Mutations in a nanobody designed against Cytophagales TsaE

Target, the tRNA threonylcarbamoyladenosine biosynthesis protein TsaE: MILNVDHLDELDTVAHQLLAEGRQRPVWLLDGEMGAGKTTLIKALCRALGVVSTVHSPTFSIVNEYTTHEGHSVYHFDCYRLKNEAEALDIGIEEYFASGDYCFIEWPERIMSLWPAMYYQIQLSVDTDGHRIIEAEIV

Starting nanobody (VHH): EVQLVESGGGLVQPGGSLRLSCAASGFTSSLRTMGWFRQAPGQEREFVALIILSGGSTDYEDSAKGRFTISRDNAKNTVYLQMNSLKPEDTGVYFCAASRRLTRRGRDYDYWGQGTQVTVSS

Structure prediction before any mutation:
């Protein structure tokens, strides 16, 4: 799937389209340069999933936990400042991946050896005109 | 538009070492990942190692970890695979590949070299 995003107000529609394709994969790998819109897209995904609250004072700094209207957990991992893959293992990241709850992962290259066999891959880029391109694939 | 040229293959005894090189030329600015794949006779092409061109993160298949090292010479757009403690099961044709994507999957690699033979005789 390839989506062109000209305006930020399109992100809620884009999030629904991505969820319709990617719902079979709880683990999502969001690849893109700094400033490409990864965190903004994750916020739109959380809105589309019906997230209503953030878990206060999460146990680990690299993971944010959210709760939906229906009481399901949604996890956002920001691996940018991960020291090494041993830190990810120490927090039990593989248990998050196995939980069946959505895991949105920024900077997934920091944990490449820990990727599950099946995931939804998202590439965010900016074209020469400053427009966002979102490429998504079920793996 | 991108060309990849491998070198450094050959015949080596078990426990020996080889250093493979892959020189990239052409329009390389769009590349995200460079890597090495190998193909033994009658087998599918298998992932060996990769390097992310920005930041230099690396990843390896399990049997290569601790024995092989992938590295990059930024000045020459050249990627190396240092292979130590070689085993007969490492025998095969080694291909350099490059992708515009962050990936381990061979089908996501847009550019491929012609391959270099590595033979580890027992």
């Amino acid at each position: 799937m390839i989506l062109n995003v000209d305006h930020l107000d399109e992100l809620d529609t884009v999030a629904h389209q991505l969820l319709a394709e990617g719902r079979q994969r709880p683990v999502w790998l969001l690849d893109g340069e700094m400033g490409a819109g990864k965190t903004t897209l994750i916020k739109a995904l959380c809105r589309a999933l019906g997230v209503v609250s953030t878990v206060h004072s999460p146990t680990f700094s690299i993971v944010n936990e959210y709760t939906t209207h229906e009481g399901h957990s949604v996890y956002h991992f920001d691996c940018y400042r991960l020291k090494n893959e041993a830190e990810a293992l120490d927090i039990g990241i593989e248990e998050y991946f196995a939980s069946g709850d959505y895991c949105f992962i920024e900077w997934p290259e920091r944990i490449m050896s820990l990727w599950p066999a099946m995931y939804y891959q998202i590439q965010l880029s900016v074209d020469t005109d400053g427009h966002r391109i979102i490429e998504a694939e079920i793996v | 538009e991108v060309q990849l040229v491998e070198s450094g293959g050959g015949l080596v005894q078990p426990g020996g070492s080889l250093r493979l090189s892959c020189a990239a030329s052409g329009f390389t600015s769009s590349l995200r990942t460079m890597g090495w794949f190998r193909q033994a006779p009658g087998q599918e092409r298998e992932f060996v190692a990769l390097i992310i061109l920005s930041g230099g993160s690396t990843d390896y298949e399990d049997s290569a970890k601790g024995r092989f090292t992938i590295s990059r010479d930024n000045a020459k757009n050249t990627v190396y695979l240092q292979m130590n403690s070689l085993k007969p099961e490492d025998t095969g044709v080694y291909f350099c590949a490059a992708s515009r994507r962050l990936t381990r999957r061979g089908r996501d690699y847009d550019y491929w070299g012609q391959g270099t033979q590595v033979t580890v005789s027992s």

Residues were numbered sequentially along each chain, not by an antibody scheme. Nothing was measured experimentally; all structures and binding effects were computational predictions.

The target site combined nonpolar side chains (Met112, Trp115, Val139) with acidic ones (Asp31, Glu109, Glu137). In the binder's CDR3, Leu102 lay against target Asp31, Glu109, Met112 and Trp115, while Arg101 and Arg105 formed salt bridges with target Glu137. Binder Arg32 in CDR1 paired with target Asp31 and Glu109. Each trial was compared with the parent, meaning the best design up to that point.

With R104K in CDR3, the binder appeared to bind the target more tightly in the prediction. Arg104 had rested against target Met112. Lysine kept that contact, added a hydrogen bond to the Met112 backbone and reached target Trp115. Its smaller charged end probably fitted this spot better than arginine's broad guanidinium group. The variant became the parent.

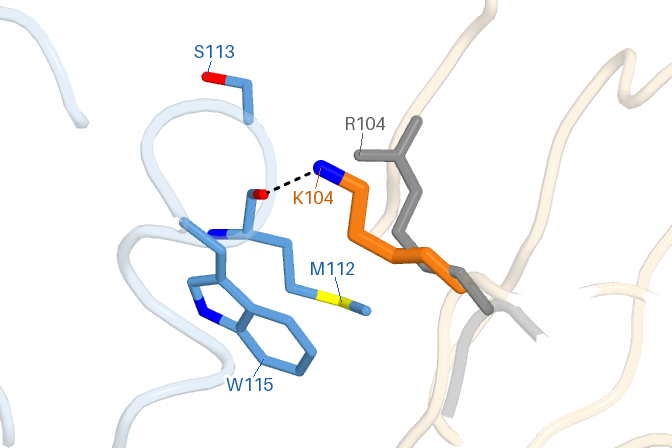
R104K, with the old side chain in gray, the new one in orange, and target Met112, Ser113 and Trp115 in blue. Only one of the repeated predictions is pictured each time, with dashes for its possible hydrogen bonds; the text counts only contacts that most of the models share.

For the L31I variant, predicted binding persisted essentially unchanged. Neither side chain at this CDR1 position made lasting contact with the target, which may explain why the two isomers were interchangeable. The parent was retained.

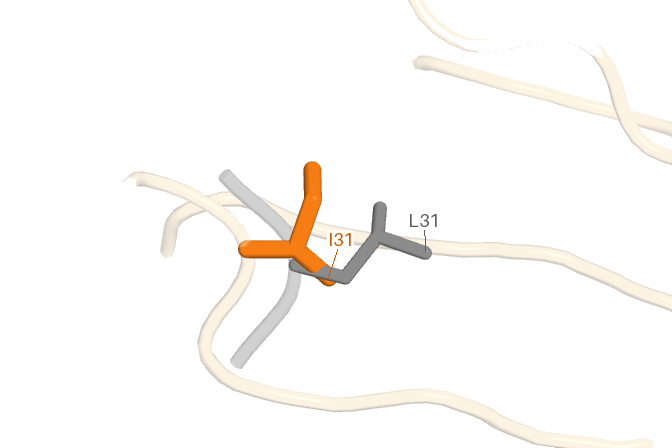
L31I, with no target residue near enough to be drawn.

Adding T103Y to CDR3 was expected to make binding far weaker. Thr103 had only grazed target Met112, and the tyrosine variant could not be placed reliably on the target. A large ring may have lacked room between the binder's contact residues Leu102 and Lys104. The mutation was dropped.

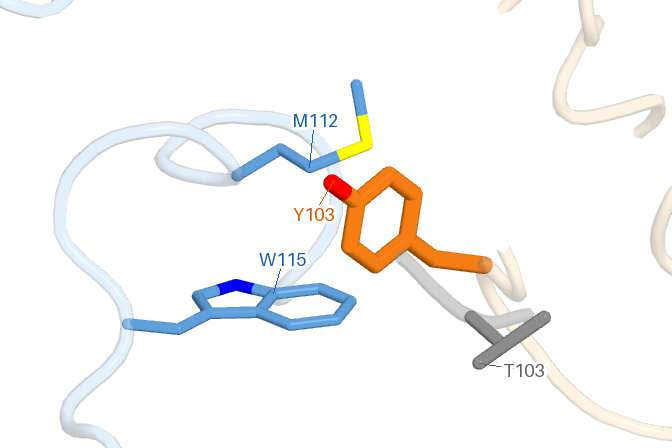
T103Y with target Met112 and Trp115.

Modelled binding after T103F was far weaker than the parent's, again with no dependable binding arrangement. Since phenylalanine lacks tyrosine's hydroxyl, the shared problem was probably aromatic bulk or the loss of threonine's influence on loop shape. Thr103 stayed.

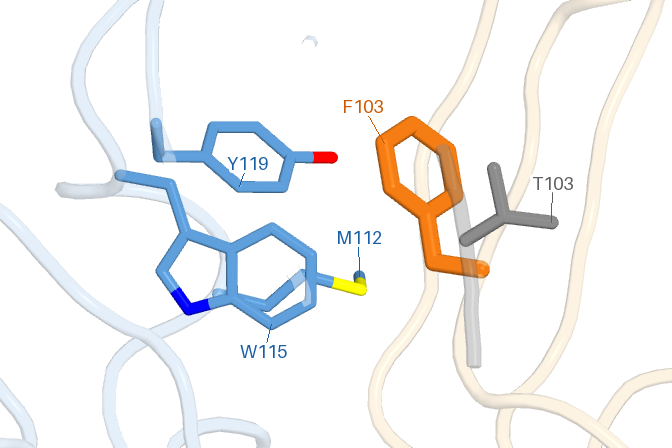
T103F with target Met112, Trp115 and Tyr119.

With L50Y in CDR2, the binder was predicted to bind far less tightly. Leu50 had made nonpolar contact with target Met112, whereas the variant had no well-defined position on the target. The longer, more rigid tyrosine may not have fitted the same space, and leucine was kept.

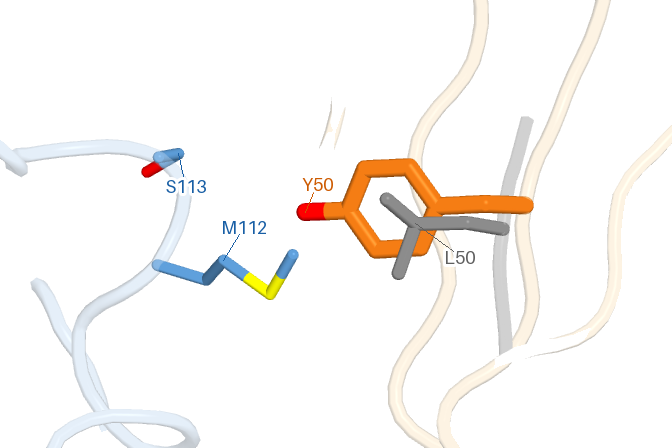
L50Y with target Met112 and Ser113.

For the variant combining S29F in CDR1 and I52V in CDR2, computed binding deteriorated sharply. Ser29 had made no stable target contact, while Ile52 had leaned on target Met112. No trustworthy complex emerged, so the effect of the added ring could not be separated from that of the shortened side chain. Neither mutation was kept.

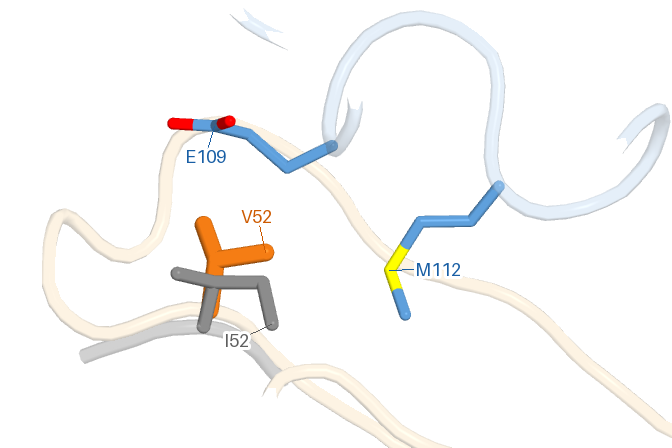
I52V, with the variant laid onto the earlier design's pose, beside target Glu109 and Met112.

Adding R105Y was expected to make binding far weaker. Arg105 in CDR3 had both paired with target Glu137 and lain against target Val139, and the variant's placement was uncertain. Tyrosine offers nonpolar surface but no positive charge, so losing the salt bridge plausibly contributed. The parent was unchanged.

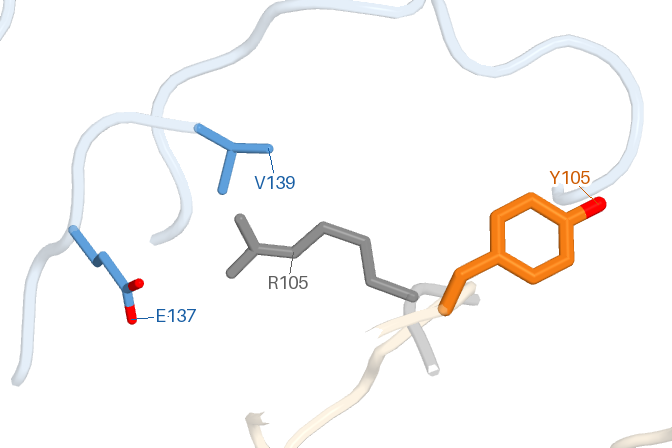
R105Y with target Glu137 and Val139.

Predicted binding after D59L in CDR2 and K104E in CDR3 was far weaker. Asp59 had brushed target Met112 and Ser113, and Lys104 had engaged target Met112 and Trp115. The new contacts could not be determined. A glutamate side chain cannot donate lysine's hydrogen bond to a backbone carbonyl, although D59L may also have been responsible. Both were discarded.

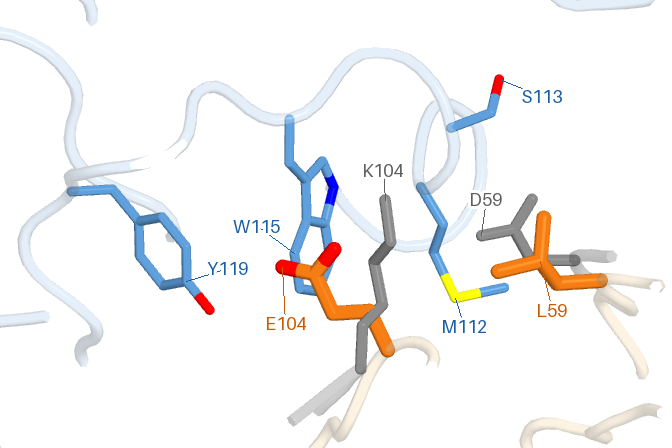
D59L and K104E with target Met112, Ser113, Trp115 and Tyr119.

With G106I in CDR3, the modelled binder appeared to bind more tightly. Neither residue touched the target consistently, so the contacts did not explain the gain. Replacing flexible glycine with a branched residue may have steadied the loop. G106I joined R104K in the parent.

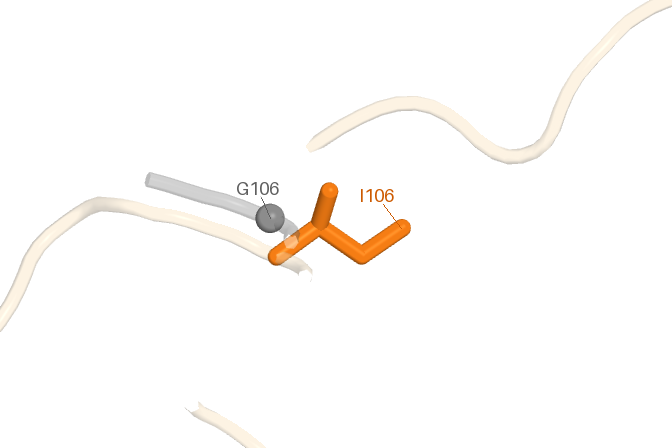
G106I, with no target residue within drawing distance.

For the L102H and R105M variant, predicted binding deteriorated greatly. In the parent, Leu102 had nestled among target Asp31, Pro108, Glu109 and Trp115, and Arg105 had contacted target Glu137 and Val139. The variant gave no reliable complex. Histidine put a polar ring at a closely surrounded position and methionine removed a charge, so either could have been harmful. Neither was carried forward.

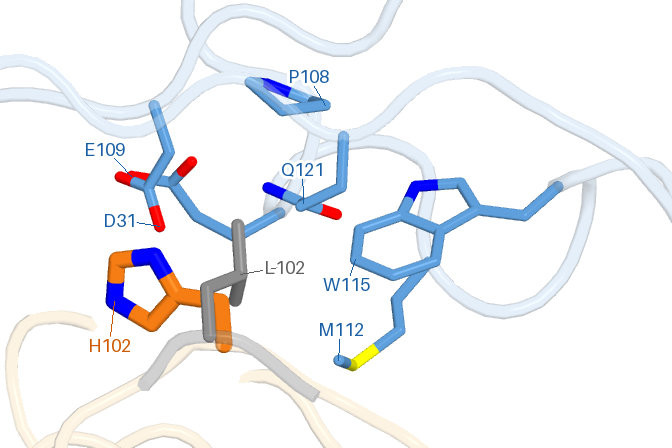
L102H with target Asp31, Pro108, Glu109, Met112, Trp115 and Gln121.

Adding K104P and R105K was expected to make binding far weaker. The parent's contacts from these positions to target Met112, Trp115, Glu137 and Val139 gave way to an unresolved arrangement. Proline removed the amino group of Lys104 and may have distorted CDR3, while lysine at 105 kept the charge but shortened the reach. Their effects were not separated, and the parent stood.

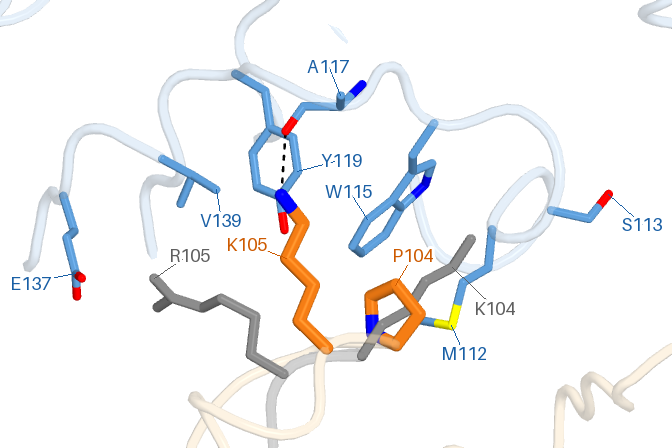
K104P and R105K with target residues including Met112, Trp115, Glu137 and Val139.

Computed binding after I52A and G55D, both in CDR2, was stronger. Ile52 had contacted target Met112, whereas Ala52 sat against target Glu109. Gly55 had lacked a regular partner, but Asp55 lay along target Arg110 and formed a salt bridge with it, despite approaching the like charge of Glu109. Binder Ser54 gained a hydrogen bond to target Glu109, and binder Asp59 settled against target Ser113.

In exchange, binder Arg32 and Arg100 lost salt bridges to target Glu109 and Glu135, respectively, and binder Lys104 stopped pressing against target Met112 while keeping its hydrogen bond. The smaller alanine may have let CDR2 shift toward Glu109 and Arg110, but neither mutation was tried alone. Both entered the parent.

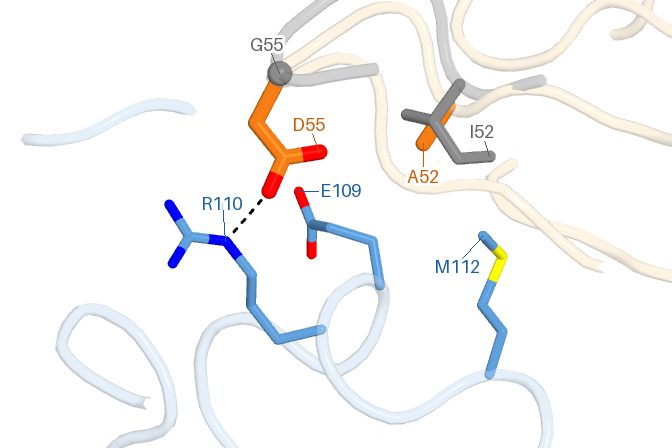
I52A and G55D with target Glu109, Arg110 and Met112.

With G56D, the binder was predicted to bind about as tightly as the parent. Neither glycine nor aspartate at this CDR2 position held a target contact, so the added charge apparently found no partner. Gly56 was retained.

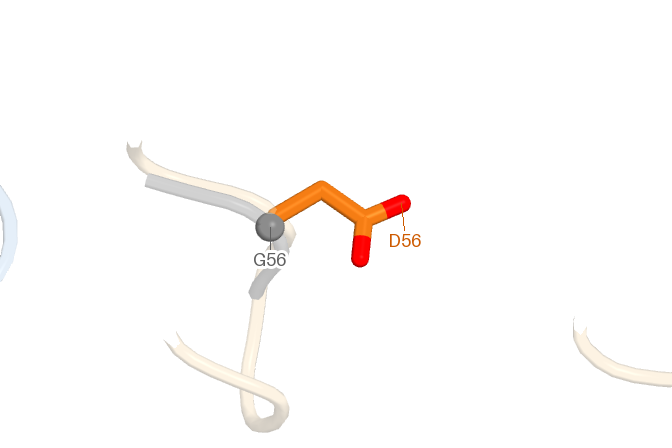
G56D, with no target residue close enough to show.

For the R32H variant, modelled binding deteriorated. Arg32 in CDR1 had formed a salt bridge with target Asp31, whereas histidine only skimmed target Asp31 and Gln123. Being shorter and mostly neutral, histidine probably could not replace the ion pair. Arginine stayed.

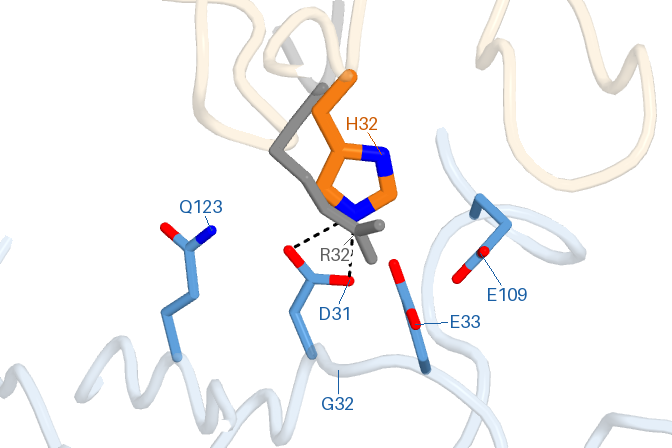
R32H with target Asp31, Gly32, Glu33, Glu109 and Gln123.

Adding D55N was expected to make binding weaker. Asn55 made only glancing contact with target Glu109 and Arg110, and the salt bridge to Arg110 disappeared. Binder Leu102 and Lys104 regained close contact with target Met112, but this did not compensate. Because asparagine is nearly the same size as aspartate, the comparison suggested that the negative charge at this CDR2 position mattered. Asp55 was kept.

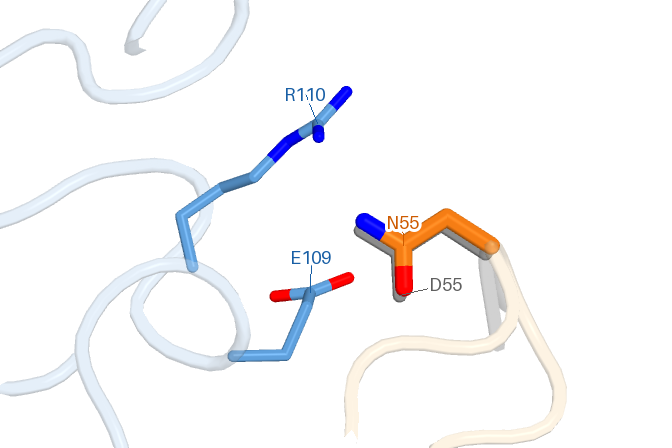
D55N with target Glu109 and Arg110.

The best design overall carried I52A, G55D, R104K and G106I. Its predicted binding was far better than that of the starting nanobody, with moderate confidence in the modelled interface.

Final nanobody: EVQLVESGGGLVQPGGSLRLSCAASGFTSSLRTMGWFRQAPGQEREFVALIALSDGSTDYEDSAKGRFTISRDNAKNTVYLQMNSLKPEDTGVYFCAASRRLTKRIRDYDYWGQGTQVTVSS

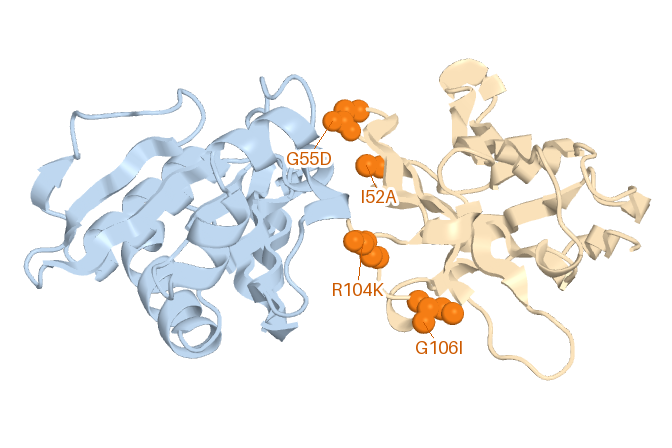
The final complex, with the target in pale blue, the binder in pale orange, and side chains that differ from the start as orange spheres.

Against this target, the predictions favored nonpolar contact around target Met112 and Trp115, flanked by complementary charges. Aliphatic Leu50 and Leu102 supplied much of that contact from the binder, and Lys104 added a hydrogen bond to the target backbone. Arginine suited binder position 32, facing target Asp31, while binder Arg101, Arg105 and Arg107 all paired with target Glu137. In CDR2, the favored combination was a small residue at 52 and an acidic one at 55, facing target Arg110, with binder Ser54 and Ser57 hydrogen bonding to target Glu109. Isoleucine was preferred to glycine at binder position 106 despite making no lasting contact.

The predictions argued against aromatic residues at binder positions 50, 103 and 105, and against removing the charges at 32 and 55. Histidine at 102, glutamate or proline at 104, and methionine or lysine at 105 also warranted caution, although each was seen only alongside another mutation.